Student: What surface does this nanobody cover? Its target is a polyhydroxyalkanoic acid system protein from Myxococcota, possibly a single domain of it.

Target sequence: MKTHKIPHDLDLDLAKLAARKAAEAYGERFAEYNYKANWVRDDRVELSFEVMGKRLDGAMTVKPRQLDLELDVPFMFRPFQSKAISLIEREALSWIEKARKGELS

Starting nanobody: QLQLQESGPGLVKPSETLSLTCTVSGGSISEAVYLSGWIRQPPGKGLEWIGHISLSGSTYYNPSLENRVTISVDTSKNQFSLKLSSVTAADTAVYYCARLEMDDIRDLFRFYRGQGTLVTVSS

The two are predicted to dock like this:
Amino acid sequence: MKTHKIPHDLDLDLAKLAARKAAEAYGERFAEYNYKANWVRDDRVELSFEVMGKRLDGAMTVKPRQLDLELDVPFMFRPFQSKAISLIEREALSWIEKARKGELS
Amino acid sequence: QLQLQESGPGLVKPSETLSLTCTVSGGSISEAVYLSGWIRQPPGKGLEWIGHISLSGSTYYNPSLENRVTISVDTSKNQFSLKLSSVTAADTAVYYCARLEMDDIRDLFRFYRGQGTLVTVSS
Repeated sequence: MKTHKIPHDLDLDLAKLAARKAAEAYGERFAEYNYKANWVRDDRVELSFEVMGKRLDGAMTVKPRQLDLELDVPFMFRPFQSKAISLIEREALSWIEKARKGELS
Repeated sequence: QLQLQESGPGLVKPSETLSLTCTVSGGSISEAVYLSGWIRQPPGKGLEWIGHISLSGSTYYNPSLENRVTISVDTSKNQFSLKLSSVTAADTAVYYCARLEMDDIRDLFRFYRGQGTLVTVSS
């Protein structure tokens, strides 16, 4: 499992709130893939999906200056790996920007 | 409104080759980045991934099946197929064709699955 680091400049509490809002916002959209988000700590969420009979697992840890994304990509999805990471990073940056503008809710 | 439909024989004799075709309608096999493939569900068991083929023609097979599986595409007919050789009773299952699409421009992630077709391996 490889860790990808996404820098942010938010106050830590605001970064945690942004992560919570993001996880909630994706719940309905990805329900058909058995999306689950399980907050195991105040600063860490474990994520899972089921696609084509395979479970994909990941996690996000909110740190003071960065988000740490962990993603366990099965080999069957490796052709999509870089695109998937790119999409996740783009979404994270979008949520950081929403938080910066006071637009989380 | 992309739709997937399986076709092929529902009964296959042991040691023969299981052959299924998936017809894609309401869209095109040559669109966007995608994987086209097959999954199956043996009676009373969970889903098992068989394999898939990418737009570029690269194939990815479940290691437990890879020496018996061939997946191919006929873009002129909007079809892709499964051949599973040397079948036994353990290959009895409901077979589904499936397609996974990903388009980072639209933030679209879509999984499509056919209705499924039961294939029984029996004398």

Tutor: It covers a largely helical surface, where aromatic and other hydrophobic side chains lie alongside charged ones. Every structure and effect here is computed, and none has experimental confirmation. Numbering runs sequentially along each chain and follows no antibody scheme. Each variant is compared with the parent sequence, meaning the best binder so far.

Student: Does the F111I variant, in CDR3, bind more tightly than the parent sequence?

Tutor: No, predicted binding is essentially unchanged, so F111 stays. It rests against the target's Y33 and M52, with a backbone hydrogen bond to Y33. Isoleucine gives up Y33 and touches target V51 and M52, apparently an even trade.

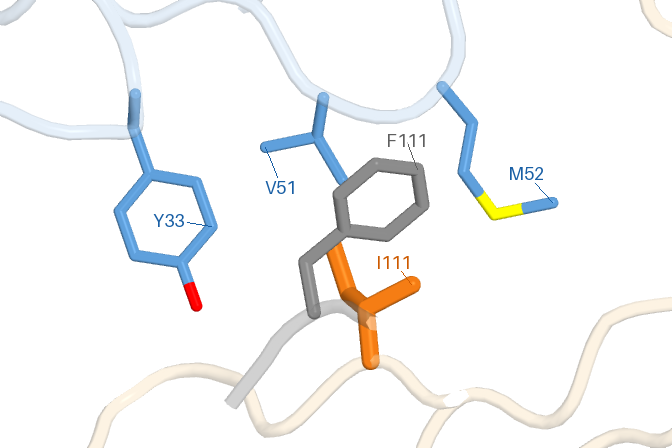
F111I near target Y33, V51 and M52, with the old side chain gray, the new one orange and target residues blue. Only one of the repeated predictions is pictured each time, with dashes for its possible hydrogen bonds; the description keeps to bonds found in a majority of the models.

Student: Tell me plainly whether L108I, also in CDR3, helps or harms binding.

Tutor: Neither, really, in the prediction, and it is not kept. L108 only grazes target R29, so there may be little to lose. The isoleucine variant cannot be placed reliably.

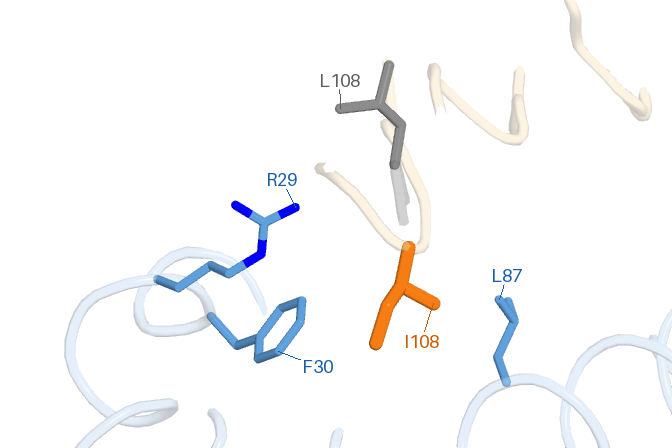
L108I, laid onto the parent's pose, with target R29, F30 and L87.

Student: What's the binding outcome of F111S?

Tutor: No meaningful shift is predicted, and the parent sequence stands. Serine loses target M52 but keeps both the packing and the backbone hydrogen bond with target Y33. The aromatic ring seems dispensable here.

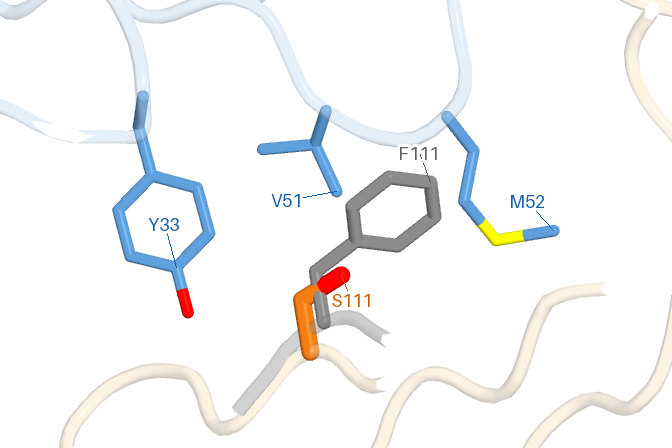
F111S with target Y33, V51 and M52.

Student: Hypothetically, would D107T, in CDR3, make binding worse or better?

Tutor: Neither better nor worse, as modelled, so D107 remains. The aspartate only brushes target R29 and L87, which suggests that its charge contributes little. Where the threonine would sit is uncertain.

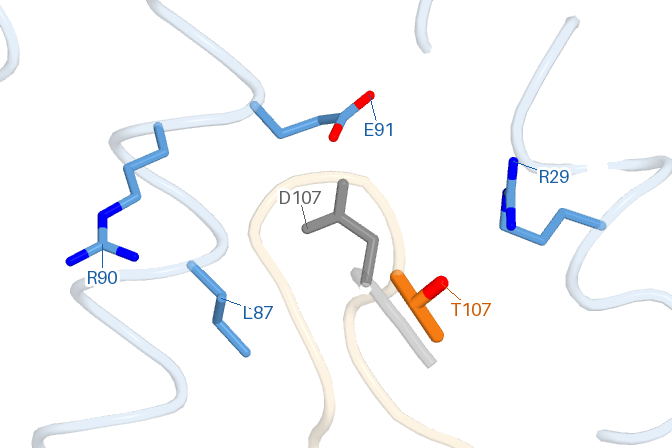
D107T with target R29, L87, R90 and E91.

Student: Does the F111G variant hold the target more tightly?

Tutor: No, predicted binding is weaker, so it is dropped. No dependable pose shows what becomes of the contacts with target Y33 and M52. Since both isoleucine and the small serine are tolerated, losing the ring is an unlikely cause. Glycine may instead make the backbone too flexible.

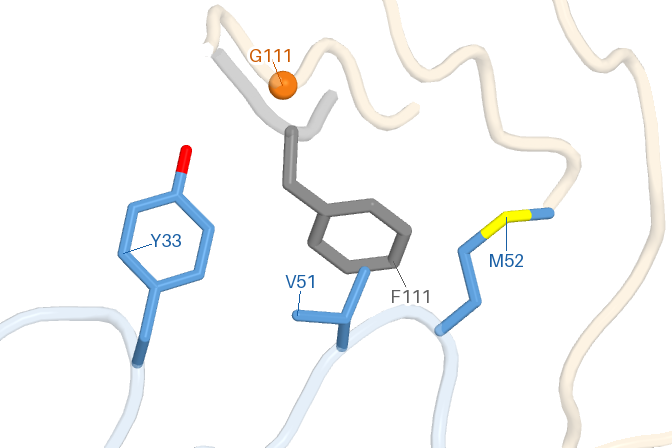
F111G with target Y33, V51 and M52.

Student: Does D103L, in CDR3, help or harm?

Tutor: It helps predicted binding and joins the parent sequence. D103 has no consistent contact, whereas L103 makes a backbone hydrogen bond to target K83. Elsewhere in the loop, I105 now meets target F30 and E91, and L108 meets target Y33. In exchange, binder I39 leaves target M52, binder M102 leaves target L87, and binder D104 loses its salt bridge with K83. The new bond does not use the leucine side chain, so the benefit may come from how the whole loop settles.

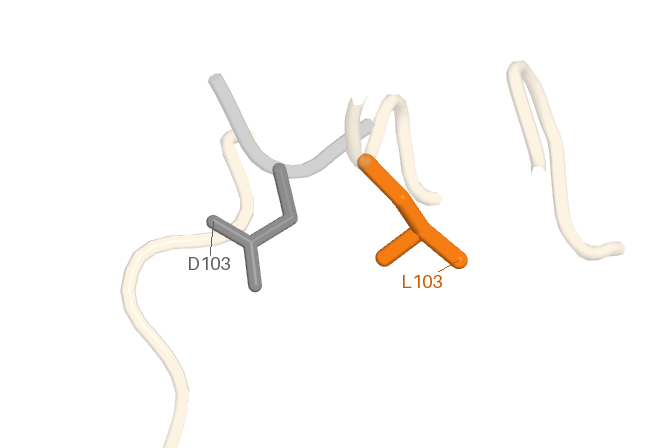
D103L, with no target residue close enough to be drawn.

Student: What's the outcome of L35G, in CDR1?

Tutor: A large reduction in predicted binding, so L35 stays. In the parent sequence it lies against P79 and F80 on a target helix. The variant has no reliable pose, but glycine has no side chain to cover those two rings and probably leaves a gap.

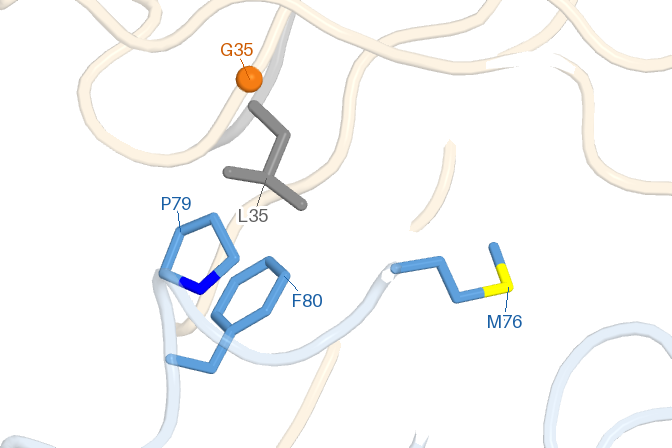
L35G with target M76, P79 and F80.

Student: Would M102Y, in CDR3, make this a worse binder or a better one?

Tutor: Far worse, according to the prediction, and it is discarded. The methionine fits among target F80, K83 and A84. The tyrosine cannot be positioned with confidence, though a broad, rigid ring plausibly fails to fit a space that suits a slender, flexible chain.

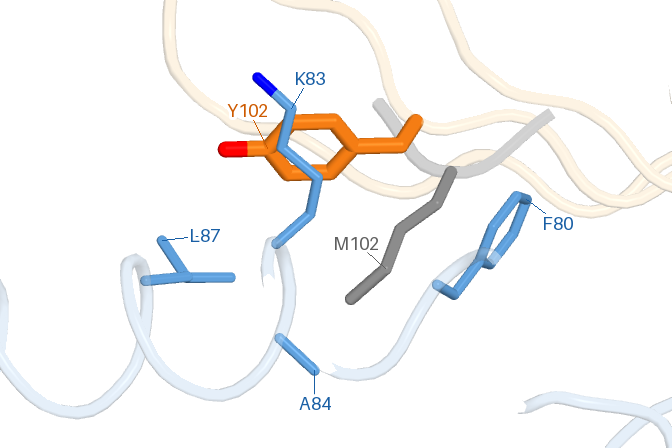
M102Y with target F80, K83, A84 and L87.

Student: Is the L103W variant a tighter binder than the parent sequence?

Tutor: No, computed binding is about the same, and L103 is retained. Tryptophan makes the same backbone hydrogen bond to target K83, while binder F111 slips off target M52. Tolerance of so much extra bulk fits a position that meets the target through its backbone.

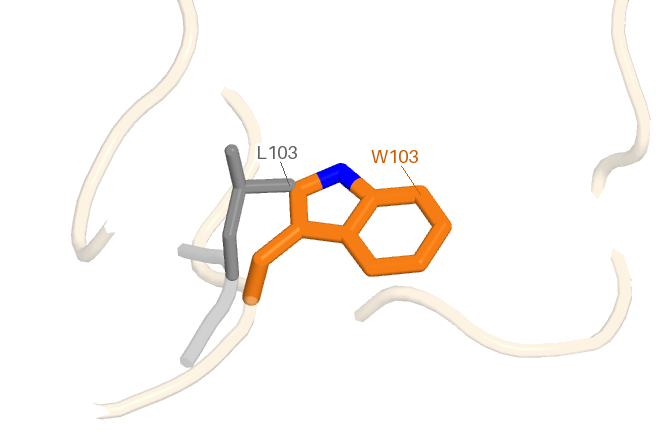
L103W, with no target residue near enough to appear.

Student: Plainly, does R106E in CDR3 help or harm?

Tutor: It helps in the prediction, and it is carried forward with D103L. The arginine has no steady partner, while glutamate forms a salt bridge with target R29. Reversing the charge probably suits a loop that passes close to this positive side chain.

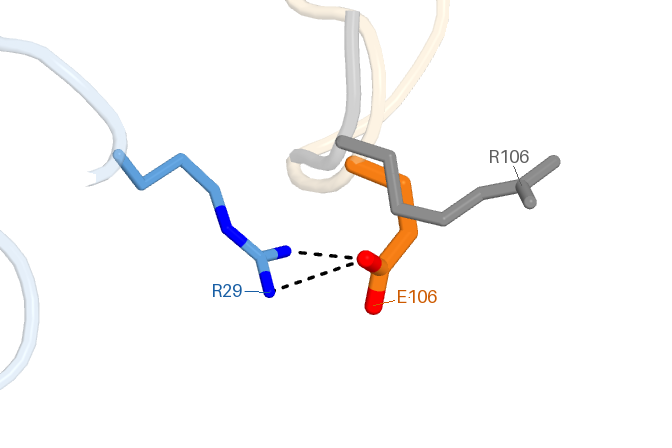
R106E with target R29.

Student: What does D104S, in the same loop, do to binding?

Tutor: It reduces predicted binding, so D104 stays. In the current parent sequence, the aspartate forms a salt bridge with target R90. Serine has no charge to offer and only skims target L87. The bridge from binder E106 to target R29 also disappears, and although binder M102 regains target L87, that apparently does not make up for the lost charge pairs.

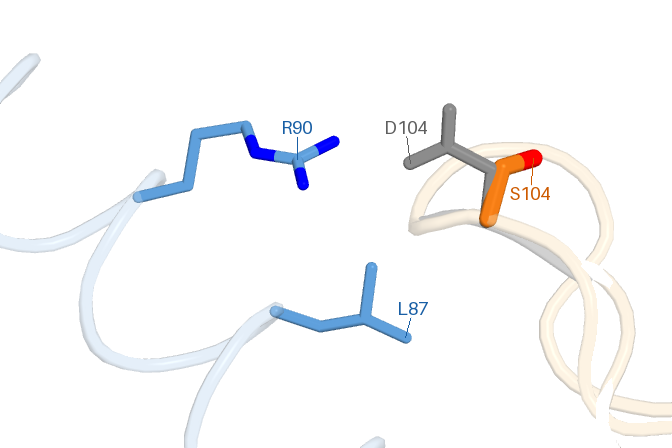
D104S with target L87 and R90.

Student: Would M102L leave binding worse or better?

Tutor: Much worse, as computed, and methionine is kept. Leucine touches the same target residues, F80, K83 and A84, so the contacts do not explain the loss. Taken with the tyrosine result, it may mean that this site needs an unbranched, flexible chain as well as a hydrophobic one.

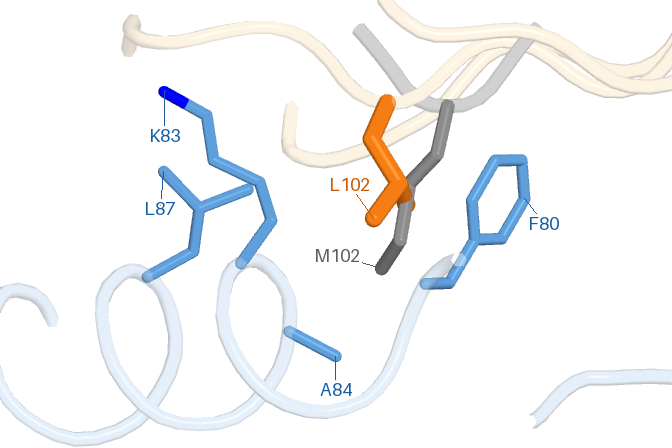
M102L with target F80, K83, A84 and L87.

Student: Does the F109K variant, in CDR3, bind more tightly?

Tutor: No, it is predicted to bind far more weakly and is set aside. F109 nestles among target Y33, V51 and F80 and makes a backbone hydrogen bond to Y33. The lysine's placement is unresolved, but putting a charge where a ring joins three largely nonpolar side chains is likely to be costly.

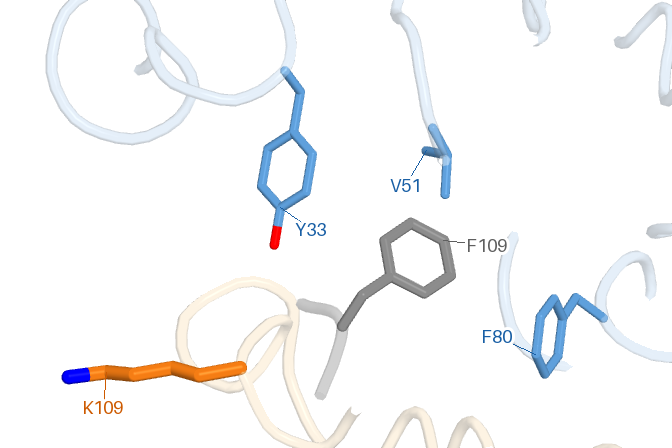
F109K, laid onto the parent's pose, with target Y33, V51 and F80.

Student: Tell me whether S54E, in CDR2, helps or harms.

Tutor: It harms modelled binding, so S54 remains. Both serine and glutamate lie against target P79, and the contacts alone give no reason for the difference. Perhaps a longer, charged side chain is awkward beside a proline, which offers it no opposite charge.

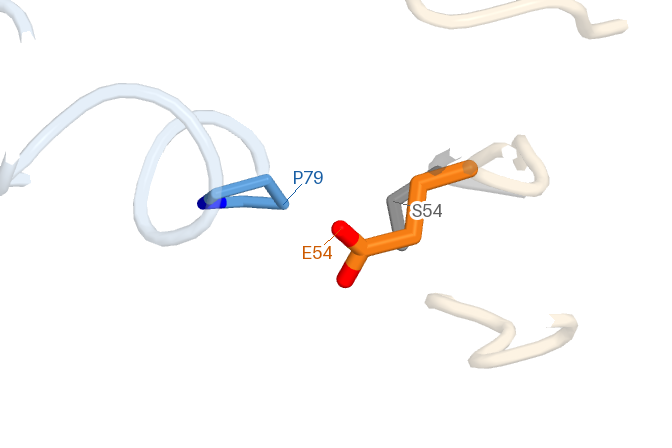
S54E with target P79.

Student: What's the binding outcome of I105Y, in CDR3?

Tutor: A large predicted reduction, and it is not adopted. Isoleucine sits against target F30 and E91, whereas tyrosine leaves both and only grazes target R29 and R90. Its neighbours suffer too: L103 loses its hydrogen bond to target K83, L108 leaves target Y33, and E106 trades its salt bridge with target R29 for a backbone hydrogen bond. Binder W49 and L100 pick up target F75 and V51, respectively, but the bulky ring seems to unseat the middle of the loop.

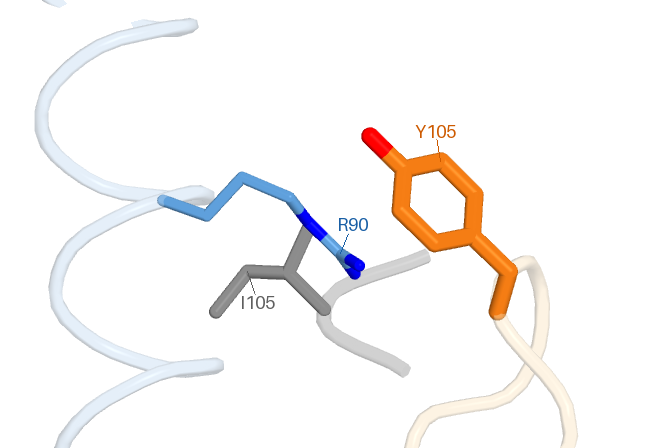
I105Y, with the parent laid onto the variant's pose, near target R90.

Student: Hypothetically, would L108V make binding worse or better?

Tutor: Far worse in the prediction, so L108 stays. Leucine now reaches target F30 and Y33, while the shorter valine scarcely meets F30, so reach probably matters. The neutral L108I result belongs to an earlier parent sequence, in which this position hardly touches the target. A position's tolerance can depend on the rest of its loop.

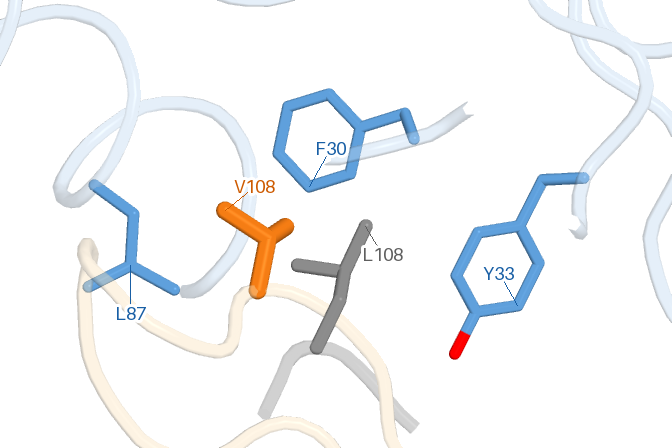
L108V with target F30, Y33 and L87.

Student: Does the E31L variant, in CDR1, bind more tightly than the parent sequence?

Tutor: No, computed binding is much weaker, and E31 is retained. The glutamate makes only glancing contact with target K83, and the variant has no trustworthy pose, so the contacts cannot account for so large a loss. Longer-range attraction to the lysine, or an effect on the shape of CDR1, is possible.

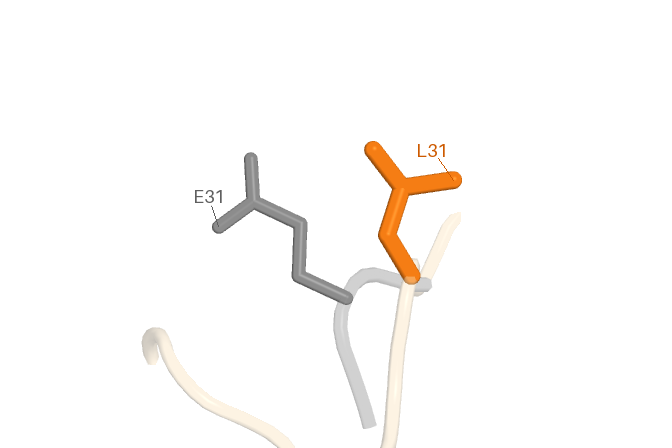
E31L, laid onto the parent's pose, with no target residue close enough to be drawn.

Student: Does L35V help or harm?

Tutor: It helps predicted binding, and it joins D103L + R106E in the parent sequence. Valine keeps leucine's contacts with target P79 and F80, and binder M102 regains target L87. The shorter side chain may let the surfaces settle together while still supplying the hydrophobic cover that glycine lacks.

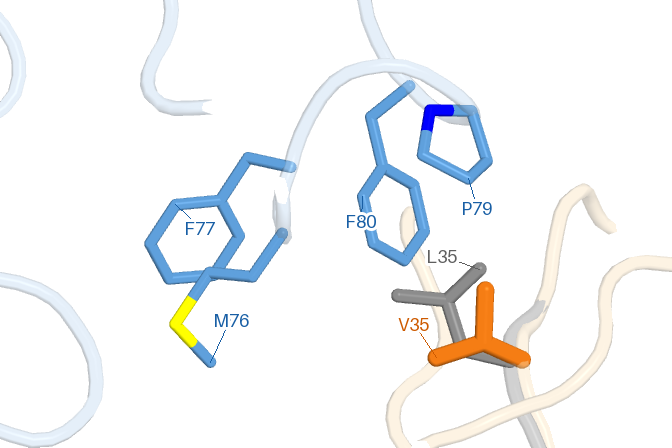
L35V with target M76, F77, P79 and F80.

Student: What's the outcome of I105Y on this new parent sequence?

Tutor: A reduction in predicted binding again, so I105 stays. Tyrosine gives up target F30 and E91 and finds no stable contact of its own. Binder D104 and L108 gain backbone hydrogen bonds to target R90 and Y33, respectively, but L103 loses its bond to target K83, and binder D107 comes close to the like charge of target E32. In both backgrounds, tyrosine appears unable to fill isoleucine's place.

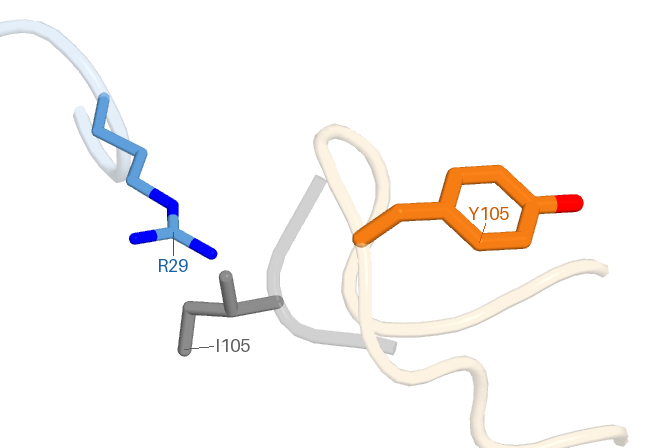
I105Y, with the parent laid onto the variant's pose, near target R29.

Student: Which sequence ranks best overall?

Tutor: The one carrying L35V + D103L + R106E. It is predicted to bind far better than the starting nanobody, and its interface is modelled with confidence.

Final nanobody: QLQLQESGPGLVKPSETLSLTCTVSGGSISEAVYVSGWIRQPPGKGLEWIGHISLSGSTYYNPSLENRVTISVDTSKNQFSLKLSSVTAADTAVYYCARLEMLDIEDLFRFYRGQGTLVTVSS

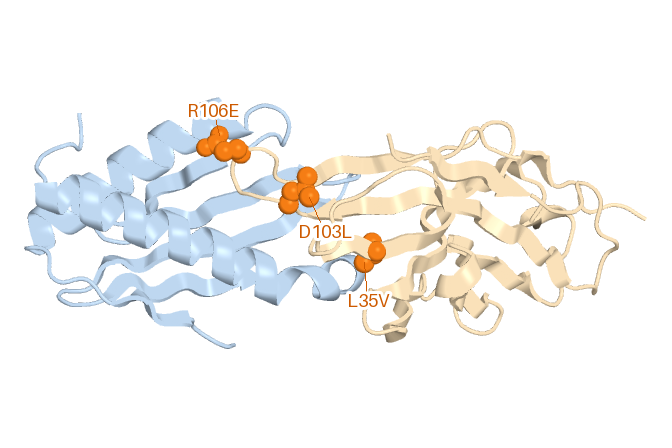
The whole final complex, with the target pale blue, the binder pale orange and the side chains of L35V + D103L + R106E as orange spheres.

Student: So what does this target want from a binder?

Tutor: The predictions favor closely fitted hydrophobic side chains around target F80, which binder V33, V35, L100, M102 and F109 all touch. Among the residues tried, that means valine at 35, methionine at 102 and phenylalanine at 109. Isoleucine at 105 and leucine at 108 extend the cover to target F30 and Y33. Binder W49, H52 and Y60 lie along target F75, M76 and P79, though no variant tests them.

Around that core, the predictions favor acidic residues near the target's basic ones. Binder D104 pairs with target R90. Glutamate beats arginine at 106, although its bridge to target R29 is not among the final model's contacts, and it beats leucine at 31 for less clear reasons. There is more freedom at 103, where leucine and tryptophan do equally well, and, at least in the starting sequence, at 107 and 111.

The changes to avoid, on these predictions, are glycine at 35 or 111, tyrosine at 102 or 105, lysine at 109, glutamate at 54 and loss of the acid at 31 or 104. Even the mild-looking M102L and L108V are computed to be very costly, so this surface appears to need the shape of each side chain matched as well as its chemistry.